Interviewer: The target is an endonuclease from the Parcubacteria group, possibly a single domain of it: MEEHIVYILISEVKEHWSYVGSTSNMTQRFKDHQSGKTKSTKAFRPLKIIHIEKFVSFEEARQRELYLKTGFGREEKANIVRHSGIV

The starting design is a 90-residue minibinder: SKYEKAIEKVVKQAKKDAKEITEEVEDEEFEYTIKLLYKTEVKYFKKYVKKLKDADDEELEKLVEEATNDFKKTLEELLEEFEERKEEEQ

Structure prediction before any mutation:
Amino acid sequence: MEEHIVYILISEVKEHWSYVGSTSNMTQRFKDHQSGKTKSTKAFRPLKIIHIEKFVSFEEARQRELYLKTGFGREEKANIVRHSGIV
Amino acid sequence: SKYEKAIEKVVKQAKKDAKEITEEVEDEEFEYTIKLLYKTEVKYFKKYVKKLKDADDEELEKLVEEATNDFKKTLEELLEEFEERKEEEQ
């Protein structure tokens, strides 16, 4: 049974920066981020996972990811980072 | 009403920007993602505006500008992520 994960990353070197993504393989996806394979996060390494949400469907995870990427989800994303900023 | 006009401005601009970026990328998954983002933008802008009670025209114009600028930035980020995922899949 596949998992669908929405995750939030922060940078250890760039304040006030965060990244939202979704994946079915968090271990491999995080390795790709840290190894520099993801252009949008490469410059902000080292990265930390500070939040994970699990969904039973791809569409639910994608909708959550997209909401958090919009200006309307920005405040919620910031609150999540503020309250959950530990590995 | 002035609130409906603000909503129409966001809908029109977001639809234009979404169309432009999907025409540059011939991919059904990307197109679906952009359509979903567009629907999300319109839904939450409508909810936000309907909770306003005493916004004047200047405040509404600033909200429209902020919403459309944020949407454009999000479109660009999604394009970058789409291109990265394609490279990872080879």

Where do they meet?

Designer: The binder's second and third helices cover target Leu66, Tyr67 and Phe72, with charged contacts to target Lys39 and Lys69. Every structure and outcome here is computed, not measured.

Interviewer: The first trial substitutes L36Q+T40N+E41I+E81I in the binder. Leu36 touches target Gln63 and Leu66, Thr40 target Tyr67, and Glu41 target Phe72, while Glu81 pairs with target Lys69. Does predicted affinity rise or fall?

Designer: It falls, and no reliable pose emerges. Polar amides may suit this greasy patch poorly, and a salt bridge is removed too.

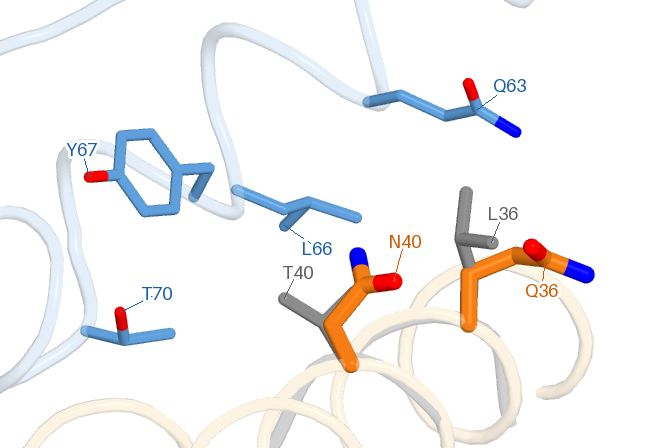
L36Q and T40N overlaid on the starting pose near target Gln63, Leu66, Tyr67 and Thr70, with old side chains gray, new ones orange and target residues blue. The close-ups each come from a single predicted structure, whose polar contacts are dashed; only those that persist from model to model count as bonds in the text.

Interviewer: L36F+E80R changes Leu36 again, plus Glu80, which has no steady contact. Is it worth synthesizing for tighter binding?

Designer: No, it is predicted to bind worse, and its placement is uncertain. A rigid ring may not fit where leucine does.

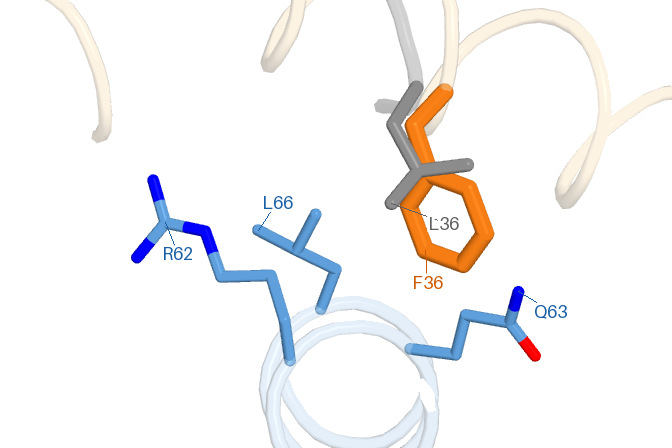
L36F near target Arg62, Gln63 and Leu66.

Interviewer: In T40V+K47L, Thr40 rests on target Tyr67 and Lys47 has no lasting contact. Is this a better binder?

Designer: Far better, by prediction, and it becomes the baseline. Val40 touches target Gln63 and Tyr67, and binder Tyr32 reaches target Phe58. Leu47 makes no steady contact, so the likelier cause is trading a hydroxyl for a methyl at 40, though that isn't isolated.

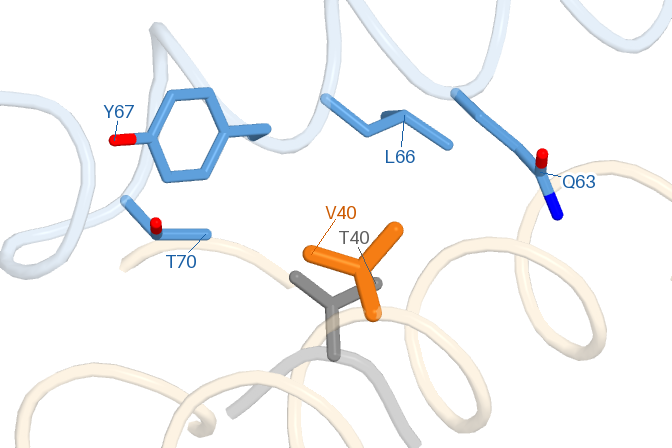
T40V among target Gln63, Leu66, Tyr67 and Thr70.

Interviewer: Y32W+L37Y+F45Y+E84N replaces residues touching target Phe58, Leu66, Phe72 and Lys39, respectively. Does it bind more or less avidly?

Designer: Much less, the model says. Trp32 and Tyr37 reach more target residues, but binder Glu87 loses its salt bridge to target Lys39. The bulkier rings may disturb the fit.

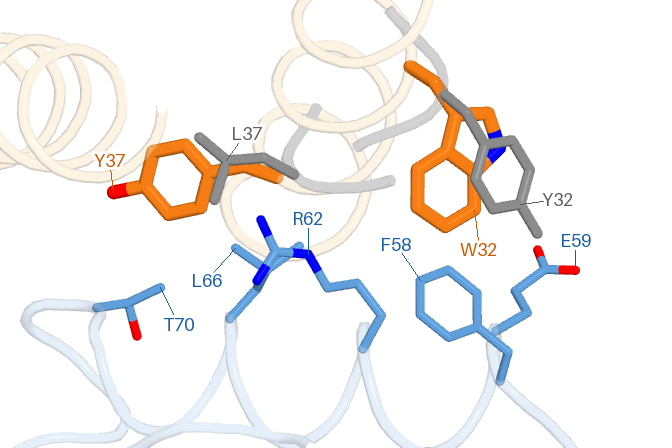
Y32W and L37Y near target Phe58, Glu59, Arg62, Leu66 and Thr70.

Interviewer: Take D70V+E81R+E87D+E88D. Asp70 hydrogen-bonds to the target's Gly71 backbone, Glu81 and Glu87 pair with target Lys69 and Lys39, and Glu88 grazes target Lys37 and Thr38. Is affinity gained or lost?

Designer: A large loss is predicted, with no dependable pose. Valine's side chain cannot hydrogen-bond, and Arg81 would likely repel target Lys69.

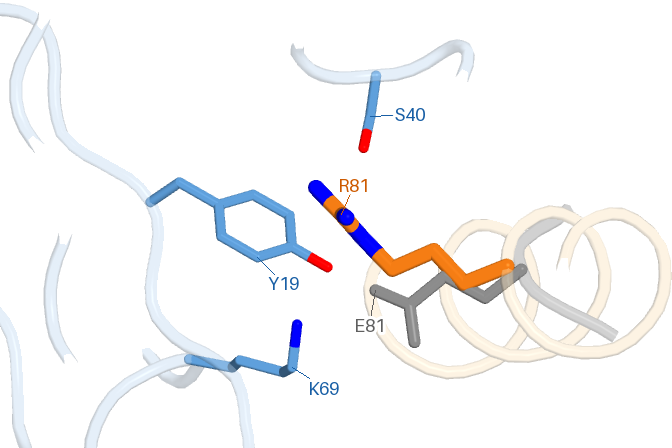
E81R overlaid on the baseline pose near target Tyr19, Ser40 and Lys69.

Interviewer: With E41M+Y44Q+E77L+E80K, Glu41 touches target Phe72, Tyr44 touches target Tyr67 and Phe72, and the other two lack steady contacts. Worth making?

Designer: Likely yes. It is predicted to bind better and is the new baseline. Met41 covers target Thr70 and Phe72, Gln44 keeps both aromatic contacts, Leu77 meets target Lys69, and Lys80 brushes target Ser40. Replacing acids with nonpolar chains at 41 and 77 plausibly improves packing, but the four share the credit.

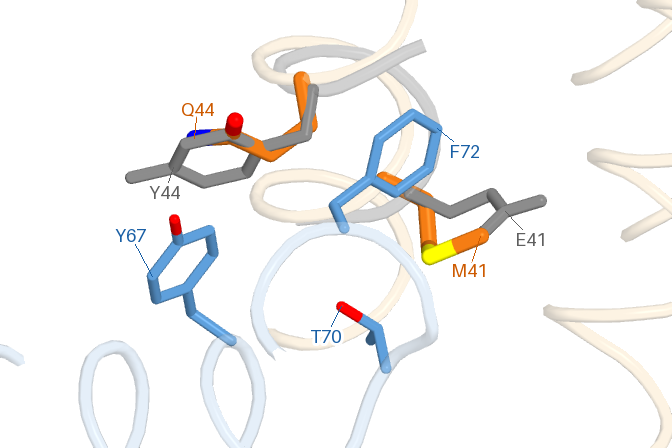
E41M and Y44Q beside target Tyr67, Thr70 and Phe72.

Interviewer: Next is L36Q+Q44L+E81Y+R85W. Leu36 now touches target Glu59, Arg62 and Gln63, Gln44 target Tyr67 and Phe72, Glu81 target Lys69, and Arg85 target Arg29. Better or poorer?

Designer: Far poorer in the prediction, which finds no settled pose. As in the first trial, Leu36 and Glu81 go together, so either could matter.

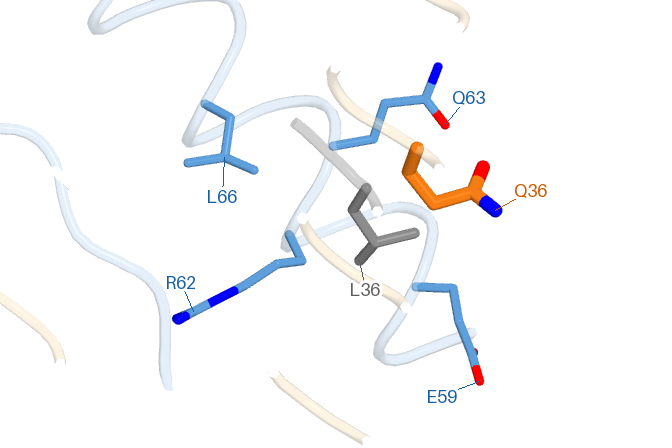
L36Q near target Glu59, Arg62, Gln63 and Leu66.

Interviewer: In V11A+Y48F+A55P+N69L, only Tyr48 reaches the target, grazing its Phe72. More avid or less?

Designer: About equally avid, as modelled. Phe48 rests against that ring while a few contacts elsewhere lapse. These positions seem peripheral.

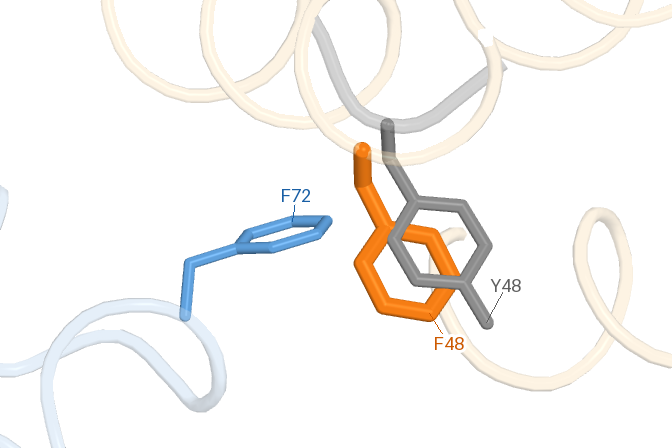
Y48F beside target Phe72.

Interviewer: Y48N+D70N changes Tyr48 again, along with Asp70, which touches target Thr70 and bonds to the target's Gly71 backbone. What happens to affinity?

Designer: It is predicted to drop sharply. Asn48 still grazes target Phe72. Asn70 lies against target Gly71 and Phe72 without the hydrogen bond, and binder Phe45 loses that ring. The carboxylate may hold this end in position.

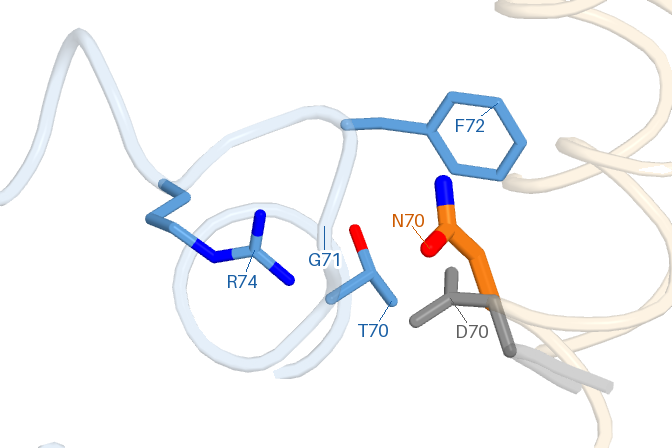
D70N near target Thr70, Gly71, Phe72 and Arg74.

Interviewer: Consider L36V+L37A+D70N+E88D. Besides Leu36 and Asp70, it alters Leu37, on target Leu66, and Glu88, which now bonds to target Arg29 and Thr38. Does it merit synthesis?

Designer: No, expected binding is much worse. Val36 shifts to target Gln63 and Leu66, and Ala37 keeps its contact, but Asn70 and Asp88 lose their polar bonds. Shorter chains probably reach and fill less well.

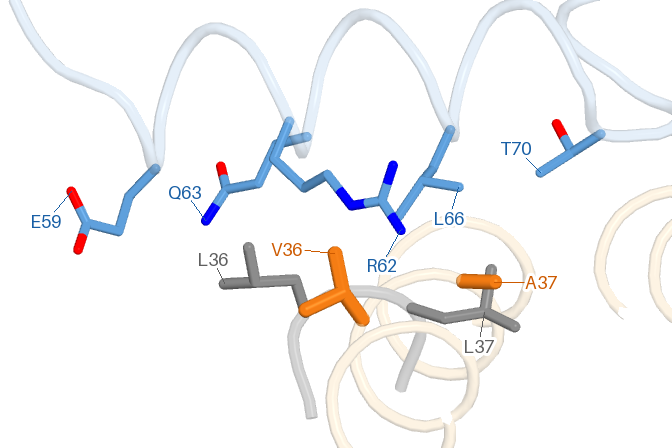
L36V and L37A near target Glu59, Arg62, Gln63, Leu66 and Thr70.

Interviewer: For E84I+E87L, Glu84 touches target Lys39 and hydrogen-bonds to target Ser40, and Glu87 pairs with that lysine. Is it an improvement?

Designer: No, it is a poorer binder by prediction. Ile84 keeps only target Lys39, which Leu87 merely skims. Removing both acids beside a lysine probably costs attraction.

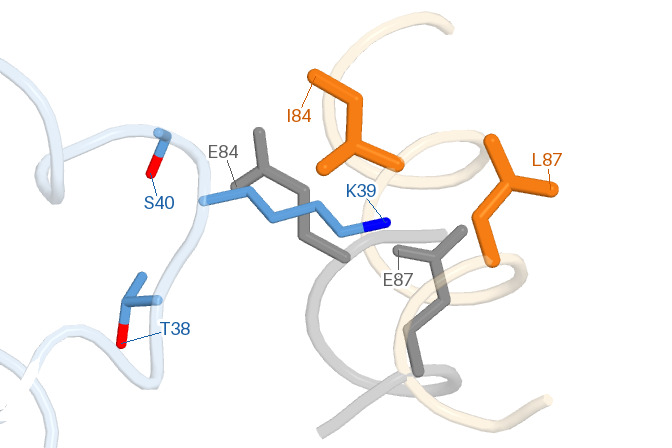
E84I and E87L near target Thr38, Lys39 and Ser40.

Interviewer: Q44H+Y48F+T74A+L78V alters two residues by target Phe72, plus Thr74 on target Lys69 and Leu78 on target Leu66. How avidly does it bind?

Designer: Less avidly, the model suggests. His44 keeps its contacts and Phe48 has no steady one. Ala74 and Val78 hardly reach the target, and binder Asp70 loses its hydrogen bond, so the smaller chains may loosen the third helix's hold.

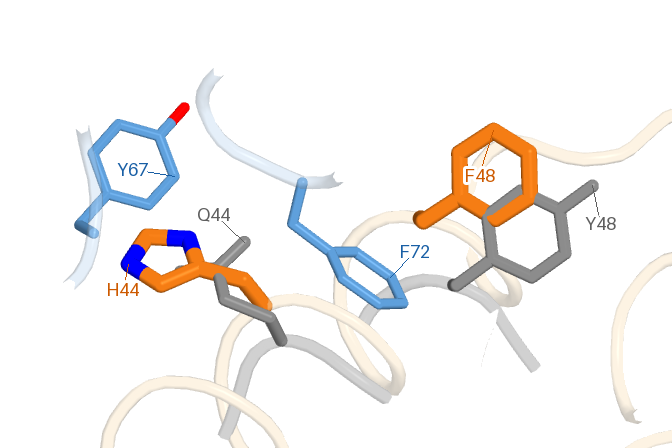
Q44H and Y48F near target Tyr67 and Phe72.

Interviewer: T68V+E76Q changes two residues with no regular target contact. Any gain or loss?

Designer: Essentially neither is predicted. Both stay off the interface, which probably explains it.

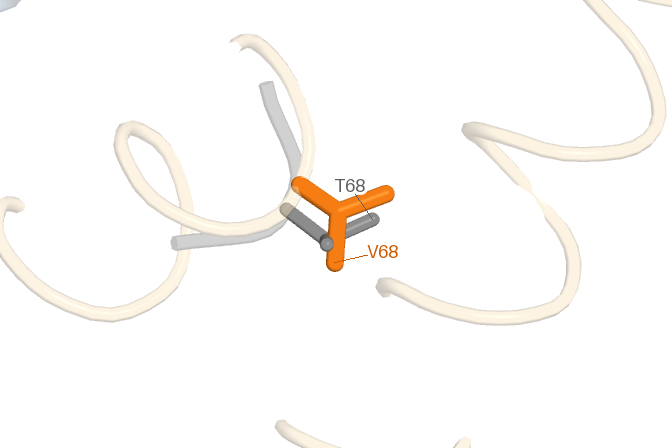
T68V, with no target residue near enough to draw.

Interviewer: D70L+L78M replaces the aspartate bonded to target Gly71 and the leucine on target Leu66. Should it be made?

Designer: No, binding is predicted to be far worse. Met78 adds target Lys69, but Leu70, like asparagine earlier, meets target Phe72 while binder Phe45 loses it. The missing hydrogen bond is again a suspect.

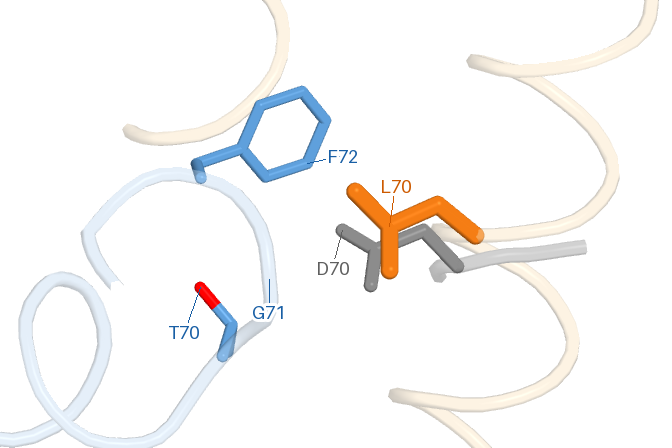
D70L near target Thr70, Gly71 and Phe72.

Interviewer: In Y3K+M41I+Y48F+T74A, Tyr3 is off the interface, Met41 covers target Thr70 and Phe72, Tyr48 skims that ring, and Thr74 touches target Lys69. Does it beat the baseline?

Designer: No, it is computed to be much poorer. Ile41 and Phe48 keep similar contacts, while Ala74 only grazes target Thr70. That lost packing may contribute, but hardly explains so large a drop.

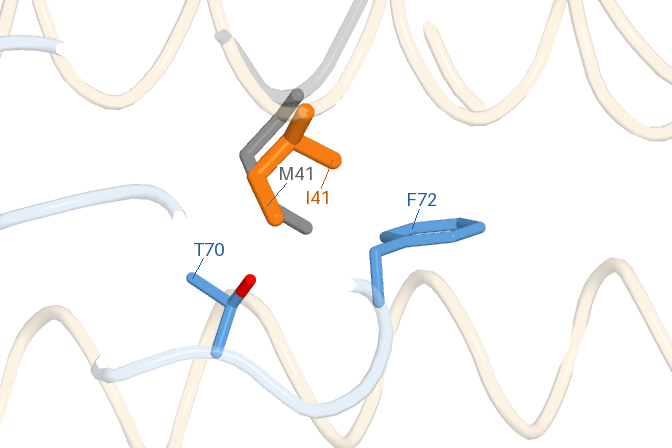
M41I beside target Thr70 and Phe72.

Interviewer: Y3K+E61D+T74A+E83K changes Thr74 and three residues without steady contacts. Is it more or less avid?

Designer: Far less, by prediction. Ala74 again loses target Lys69, and binder Met41 loses its contacts. All three T74A variants fare worse, implicating threonine, though both large drops also carry Y3K.

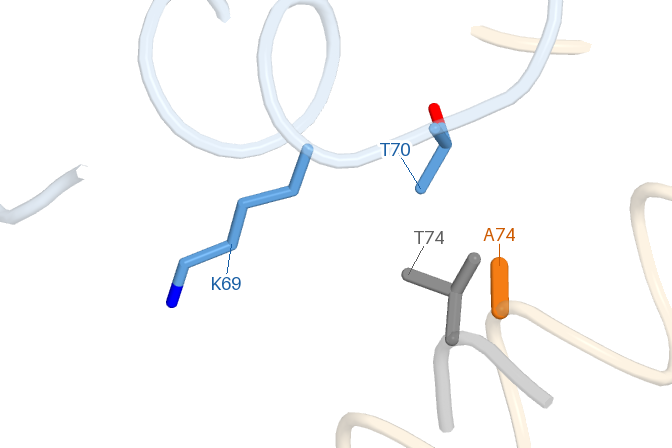
T74A near target Lys69 and Thr70.

Interviewer: With V40I+F45Y, Val40 sits among target Gln63, Leu66 and Tyr67, and Phe45 on target Phe72. Which way does affinity go?

Designer: Steeply down, in the model. Ile40 keeps the same neighbors, Tyr45 scarcely touches its partner, and binder Leu37 loses target Leu66. An extra carbon or hydroxyl may overcrowd a snug fit.

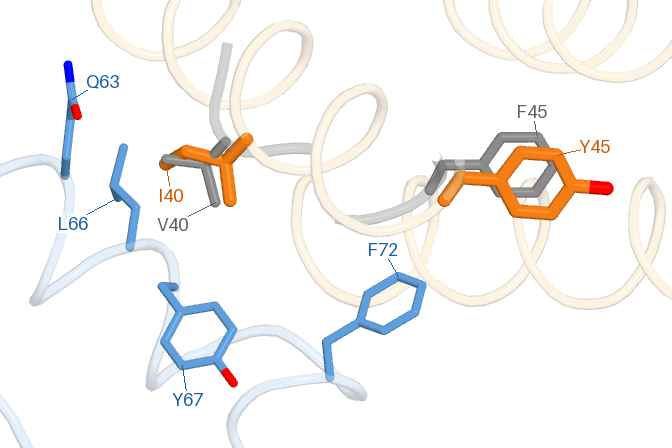
V40I and F45Y near target Gln63, Leu66, Tyr67 and Phe72.

Interviewer: Y48R+E81P+E84A+E87H replaces the tyrosine by target Phe72 and the acids engaging target Lys69, Ser40 and Lys39. Is it a candidate for synthesis?

Designer: No. Predicted binding is far worse, with no trustworthy pose. Three acids disappear, and proline probably disrupts the helix.

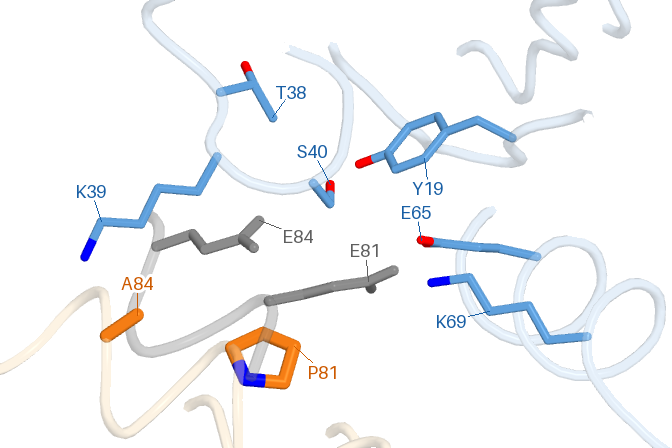
E81P and E84A near target Tyr19, Thr38, Lys39, Ser40, Glu65 and Lys69.

Interviewer: In Q44F+E84F, Gln44 touches target Tyr67 and Phe72, and Glu84 touches target Lys39 and bonds to target Ser40. Is this the better binder?

Designer: No, they are predicted to be on par. Both rings keep the old neighbors, perhaps making up in packing for the lost hydrogen bonds.

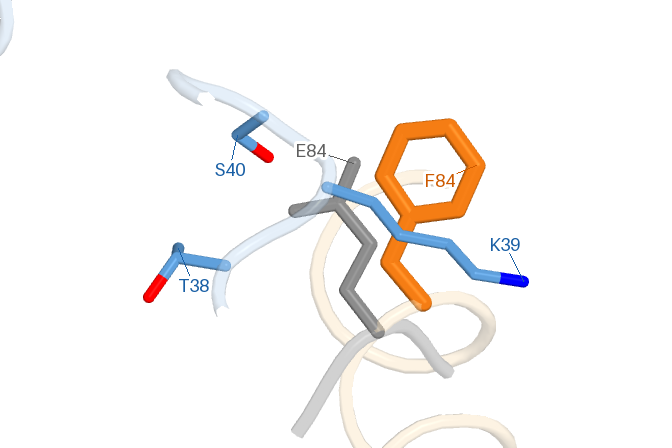
E84F near target Thr38, Lys39 and Ser40.

Interviewer: Which design is best overall?

Designer: The one carrying T40V+K47L and E41M+Y44Q+E77L+E80K. It is predicted to bind far better than the start, with a confidently modelled interface: SKYEKAIEKVVKQAKKDAKEITEEVEDEEFEYTIKLLYKVMVKQFKLYVKKLKDADDEELEKLVEEATNDFKKTLELLLKEFEERKEEEQ

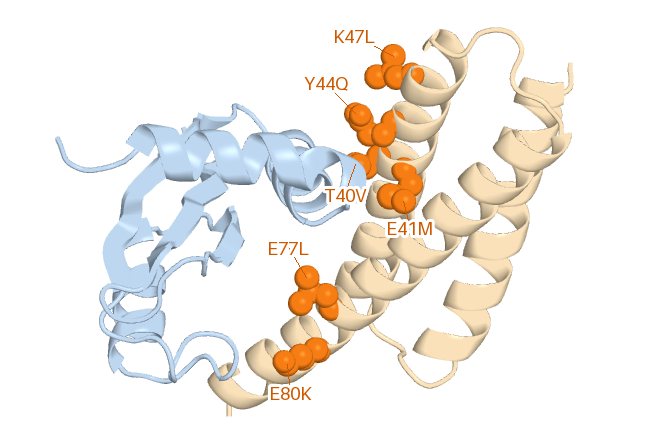
The final complex, with target pale blue, binder pale orange and substituted side chains as orange spheres.

Interviewer: What does this target want from a binder?

Designer: The predictions favor a closely fitted, largely nonpolar face over target Leu66, Tyr67 and Phe72: leucines at binder 36, 37 and 78, valine at 40, methionine at 41 and phenylalanine at 45. Binder Thr74 and Leu77 pack against target Lys69. Around that center, they favor binder Asp70 at the target's Gly71 backbone, and glutamates at 81, 87 and 88 facing target Lys69, Lys39 and Arg29. Binder positions 44 and 84 appear more flexible, accepting phenylalanines together.

They disfavor enlarging, shrinking or adding polarity to the central side chains, replacing Asp70, and stripping acids from beside the target's lysines. Since substitutions always come in groups, each single-position preference remains an inference.